Designing a minibinder against the helical face of SdhE

This site asks a binder to cover a chemically mixed surface, where small alanines and polar asparagines and serines sit among charged side chains. The target was the FAD assembly factor SdhE from Piscirickettsiaceae, and the binder was a helical protein of 85 residues. All structures and effects on binding here were computed, and none was measured.

Target sequence: MALSQIERLKMLRLACRRGNSETESLLMAYWQNLFAMAEESGLNETRLTQFERLLQVNDQDLMQWCLRPDTAPDEWQPMLEAIRAAYRNASESNVWPAP

Starting binder: MSQEEKERELEKIVEELKGIKPRSEEESNDIGMLQVSLFRFIKGRLTEKQLGLFKIYYRKFVERYGREYPELLRRMERLIREKLQ

Folding the sequences together gives this model.
Amino acid sequence: MALSQIERLKMLRLACRRGNSETESLLMAYWQNLFAMAEESGLNETRLTQFERLLQVNDQDLMQWCLRPDTAPDEWQPMLEAIRAAYRNASESNVWPAP
Amino acid sequence: MSQEEKERELEKIVEELKGIKPRSEEESNDIGMLQVSLFRFIKGRLTEKQLGLFKIYYRKFVERYGREYPELLRRMERLIREKLQ
């Protein structure tokens, strides 16, 4: 059977791990938002597919883009902005994304 | 309002939220997280952490869309007050 969005997100959780802790924290904050949407209200499939593609980018580029989104290709800048916003919102709420 | 009435109103509010055209992926994600927060709040009780997130996403909605969607905002406020009683 085809994998559900929840099953795909569970697999992607490991793919968010990075040697750079700031990059990992950014990716995990966004992952938590997508997981919550998939559980509660519905997650846009295009958004999930784009996140899957982002996590397949080589580690050096992804780290650079997460830390400096202005260096990223135009196609990725909107998602990187959303990733950074997710992290800021989680930090401001005094909520840490679950590991 | 009864719990069933609250849930029916919630579903209508969420459908209207889905109809809003966001200006960016950040706004799209933030609207999605507002929907998550509303479902959690109305169908159950928010943890302290979840309440903090709800307050942030609700505030962002008011800032971005409150003047354009005053009736939707009023309906959300009413639903929130009904749950707190």

Each variant was built on the baseline, meaning the best design up to that point. Mutations always refer to the binder.

The first variant combined E26->K and Y57->R. E26, on binder helix 2, lay against target A85 and formed a salt bridge with R88, while Y57, on helix 3, packed on and hydrogen-bonded to target N89. The predicted verdict on binding was much worse. No reliable pose emerged. Added positive charge near R88 may have hurt, but neither mutation was isolated.

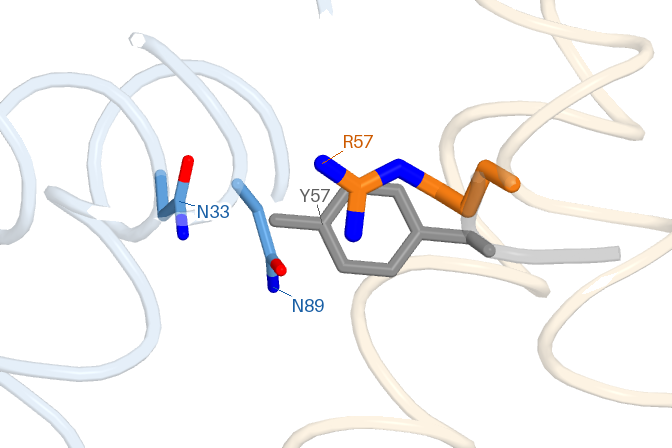
Y57->R overlaid on the earlier pose near target N33 and N89, with the old side chain gray, the new one orange and target residues blue. In every panel, a dashed line is a polar contact in that particular model; the text follows the consensus of the predictions, so the two can differ.

E26->W alone replaced that glutamate beside target A85 and R88. This variant was predicted to be a severely impaired binder. It had no dependable pose either, perhaps because the indole was too bulky to lie against the target helix.

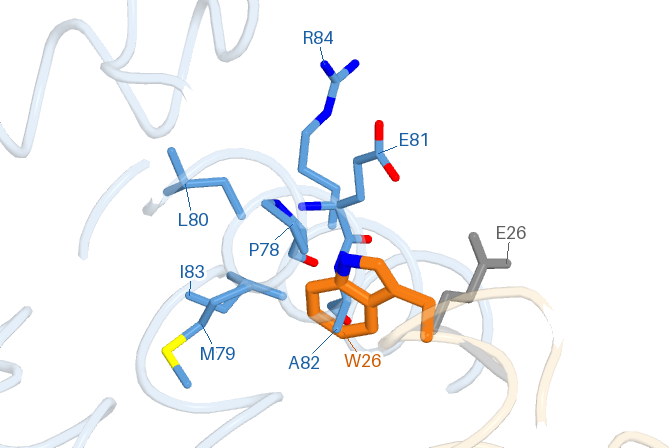
E26->W overlaid on the earlier pose, beside target residues P78 through R84.

G52->Q added a side chain on helix 3, where glycine had only grazed target S93. The modelled complex seemed more loosely bound. Glutamine also just brushed S93, and the contacts did not explain the decline.

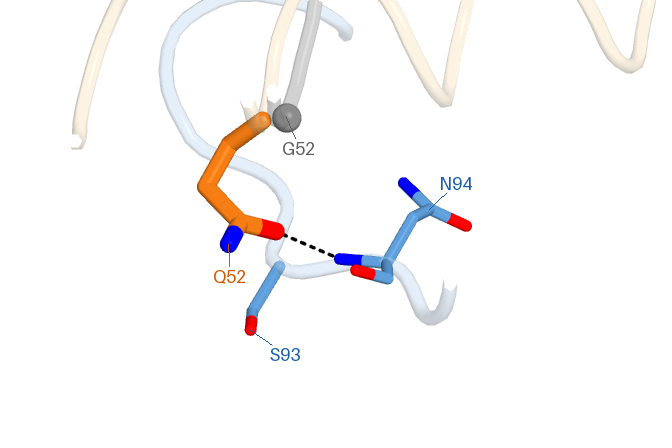
G52->Q near target S93 and N94.

L53->H changed the neighboring leucine, which rested on target S93. The predicted association was far weaker than in the baseline. Histidine kept that packing and added a hydrogen bond to S93. Elsewhere, binder R40 gained a salt bridge to target E39, and binder N29 lost its hydrogen bond to target N33. The polar ring may have been a poor substitute for a nonpolar surface.

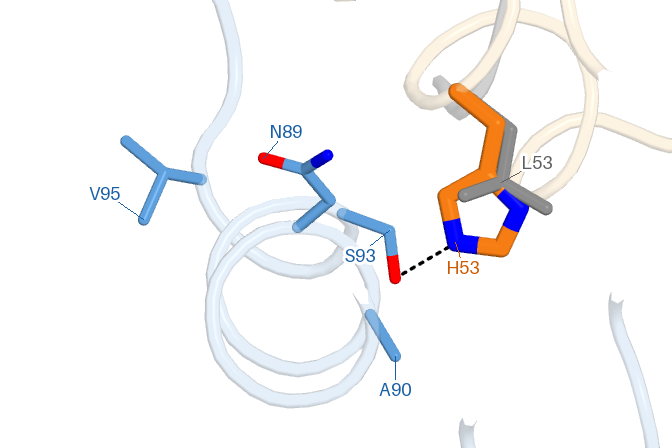
L53->H among target N89, A90, S93 and V95.

L53->N put a small amide in place of the same leucine on target S93. Predicted affinity was much lower. Asparagine hydrogen-bonded to S93 but no longer packed on it. Both substitutions suggest that a hydrogen bond here could not repay the loss of leucine's hydrophobic contact.

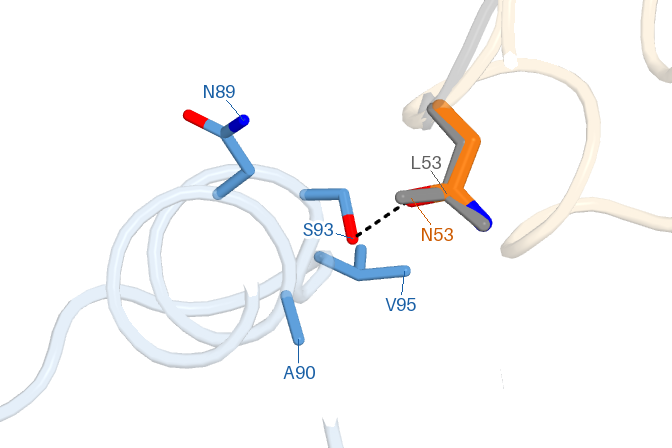
L53->N with target N89, A90, S93 and V95.

R40->K altered the helix 2 arginine that paired with target E40. Binding worsened in the prediction. Lysine held no steady contact, and the packing of binder M33 on target M37 and binder F39 on target S41 also disappeared. Charge alone was apparently insufficient without arginine's reach and broad guanidinium group.

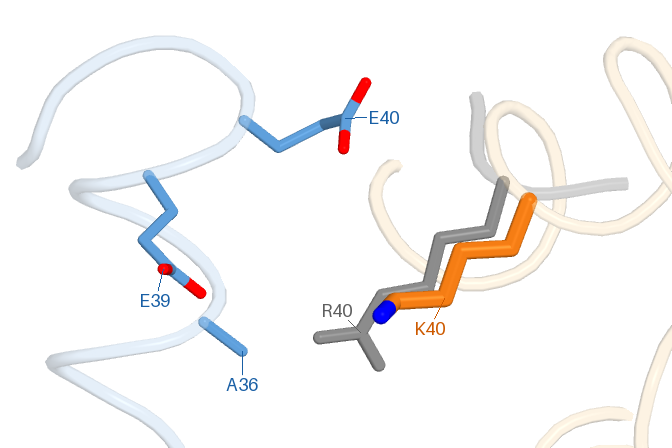
R40->K facing target A36, E39 and E40.

D30->E and Y57->S came together. D30, on helix 2, barely reached target N89, the residue that Y57 packed on and hydrogen-bonded to. The computed result was a greatly impaired binder, with no trustworthy pose. Losing the aromatic ring is a plausible cause, though the longer acid could have contributed.

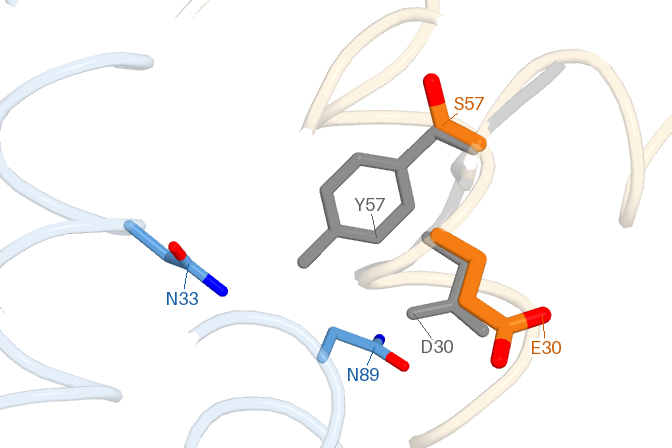
Y57->S and D30->E overlaid on the earlier pose, near target N33 and N89.

I56->P replaced a helix 3 isoleucine nestled against target N89, E92 and S93. The modelled complex seemed far more loosely bound. Proline only skimmed N89 and E92, and probably distorted the helix as well. Binder S28 and N29 lost their hydrogen bonds to target R47 and N33, respectively. New links from binder N29 to target R47, D30 to N89 and R40 to E39 evidently did not compensate.

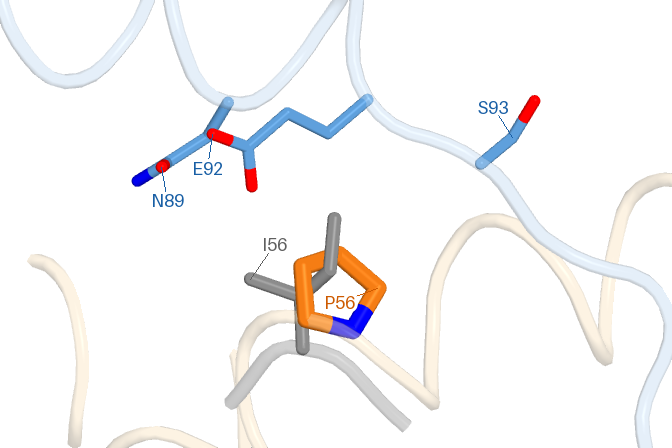
I56->P beside target N89, E92 and S93.

G52->R and K60->A changed helix 3 residues that lightly touched target S93 and N89, respectively. The predicted association was much weaker than in the baseline, and the binder could not be placed with confidence. Together with the glutamine result, this hints that position 52 disfavors long side chains, although K60->A may share the blame.

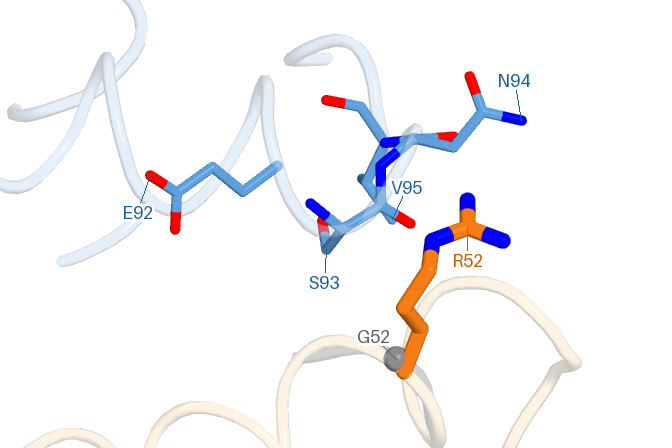
G52->R overlaid on the earlier pose, near target E92, S93, N94 and V95.

D30->S and R40->F removed the aspartate grazing target N89 and the arginine paired with target E40. Expected affinity fell sharply, and no convincing pose remained. Phenylalanine cannot form a salt bridge, which offers one explanation, but the serine's role was not separated.

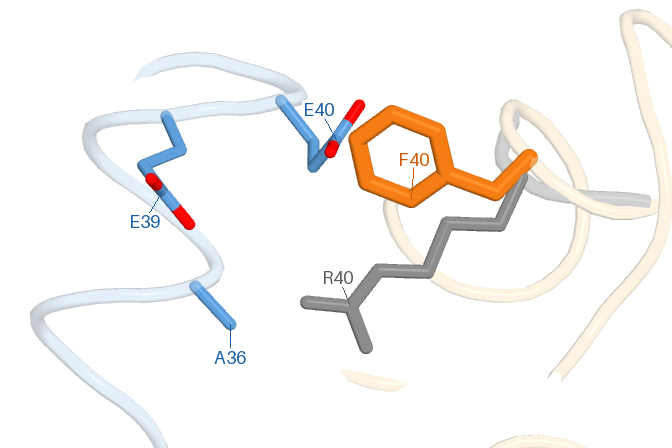
R40->F overlaid on the earlier pose, facing target A36, E39 and E40.

E25->A and K43->R both fell on helix 2. E25 formed a salt bridge with target R47 and packed on P78, whereas K43 had no stable partner. Predicted binding improved, and the pair became the new baseline. Alanine kept the P78 contact, and arginine just reached target E40. The E25 salt bridge was apparently dispensable, but neither mutation can be credited alone.

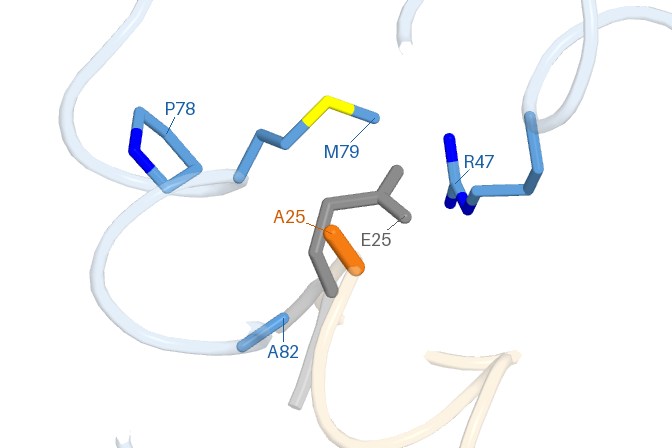
E25->A near target R47, P78, M79 and A82.

F39->L changed a helix 2 phenylalanine that by then lay on target E40 and S41. The variant was computed to be a better binder and was carried forward. Leucine preserved that packing, binder K18 and Q35 gained contacts with target S41, and binder R40 regained its salt bridge with target E40. The smaller side chain may have let its neighbors settle closer.

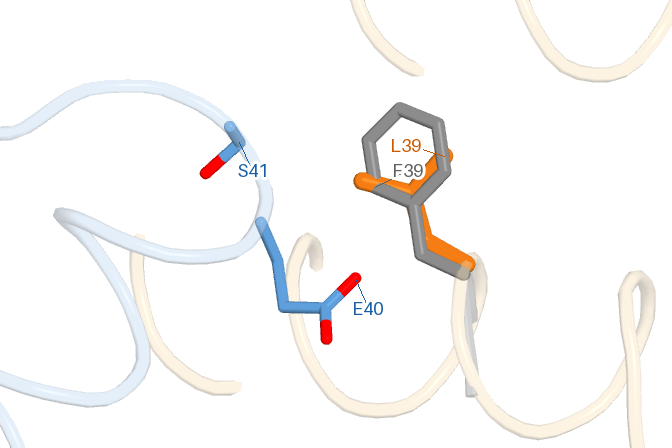
F39->L against target E40 and S41.

L84->R changed a helix 4 leucine with no lasting target contact. The modelled complex seemed about as tightly bound, so the baseline stayed. Arginine made no steady contact either, as fits a position away from the interface.

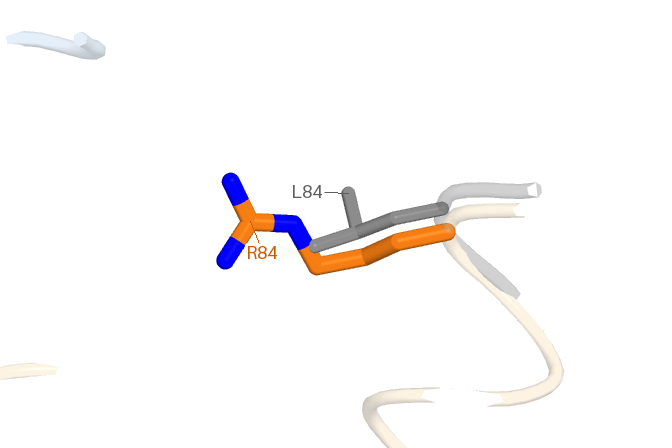
L84->R, with no target residue close enough to be drawn.

S24->D was paired with Y57->A. S24, in a binder loop, grazed target R47, while Y57 now hydrogen-bonded to target N33 and N89 and packed on N89. The predicted association was weaker than in the baseline. Aspartate made a backbone hydrogen bond with R47, but alanine lost steady contact with the target. Binder N29 packed on target N33, and binder K60 hydrogen-bonded to target N89 while nearing the like-charged R88. Losing tyrosine seems the likelier cause, though it was never replaced alone.

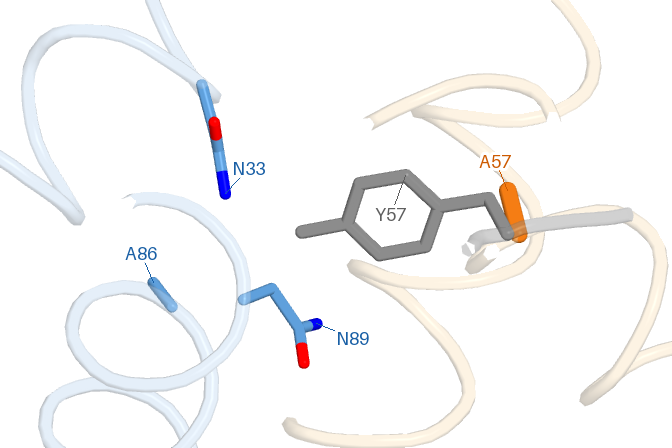
Y57->A near target N33, A86 and N89.

E26->V revisited the glutamate, which in this baseline packed on target A82 and A85 without the R88 salt bridge. Predicted affinity was similar, and the mutation was not kept. Valine covered both alanines and reached target E81, while binder N29 lost its packing on target Y30. Given the earlier tryptophan result, size may matter more here than negative charge.

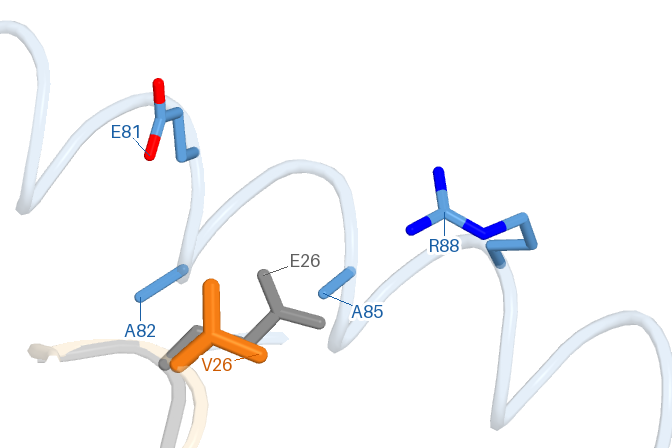
E26->V beside target E81, A82, A85 and R88.

S28->E lengthened a helix 2 serine that by now scarcely touched target R47. Binding improved in the prediction, and this became the baseline. Glutamate formed a salt bridge with R47 and both packed on and hydrogen-bonded to target N44. Its reach and charge probably suited an arginine that E25 had previously engaged.

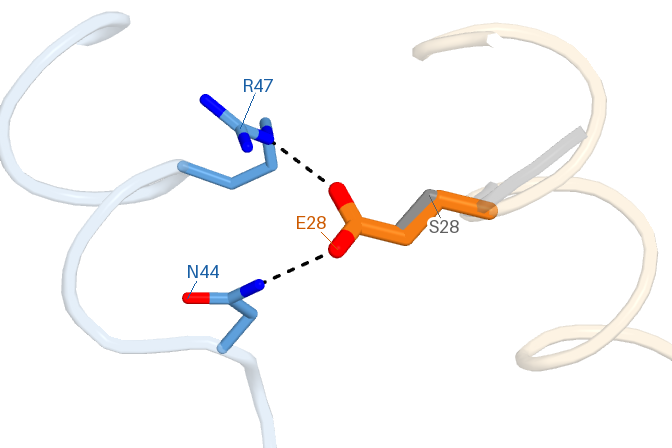
S28->E with target N44 and R47.

M33->N replaced the helix 2 methionine lying on target N33. The computed result was an impaired binder. The new asparagine packed on and hydrogen-bonded to target N33, but binder Y57 lost its hydrogen bonds to target N33 and N89. Binder E26 traded packing on target A82 for a salt bridge with R88. The new amide may have disrupted the tyrosine's polar network.

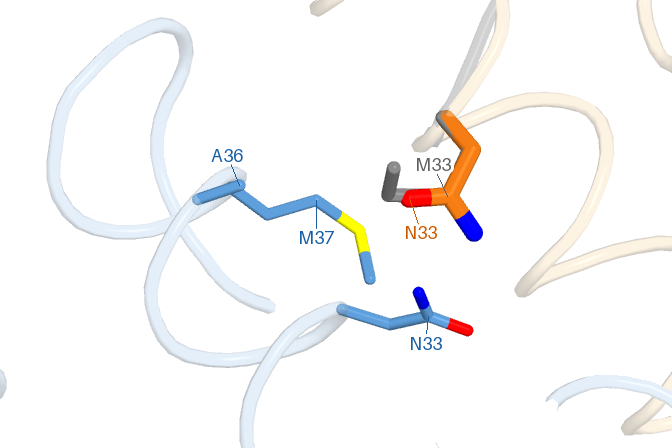
Binder M33->N near target N33, A36 and M37.

The best design overall carried E25->A, S28->E, F39->L and K43->R. It was predicted to bind far better than the starting design, with a confidently modelled interface.

Final binder: MSQEEKERELEKIVEELKGIKPRSAEEENDIGMLQVSLLRFIRGRLTEKQLGLFKIYYRKFVERYGREYPELLRRMERLIREKLQ

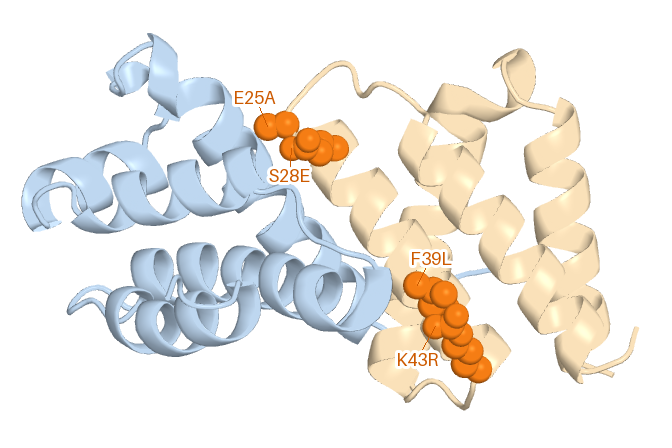
The final complex, with the target pale blue, the binder pale orange and side chains that differ from the start as orange spheres.

For this target, the predictions favor an interface carried by binder helices 2 and 3. On helix 2, they favor glutamate at 28 for target R47 and N44, arginine at 40 for target E39 and E40, leucine at 39 beside target S41, and methionine at 33 on target N33. Position 26 accepted glutamate or valine over the target's alanines. On helix 3, they favor hydrophobic L53 and I56 against target S93 and its surroundings, and probably tyrosine at 57 to link target N33 and N89. They disfavor tryptophan at 26, lysine at 40, long side chains at 52, proline at 56, and trading the nonpolar residues at 33 or 53 for polar ones, even when that adds a hydrogen bond.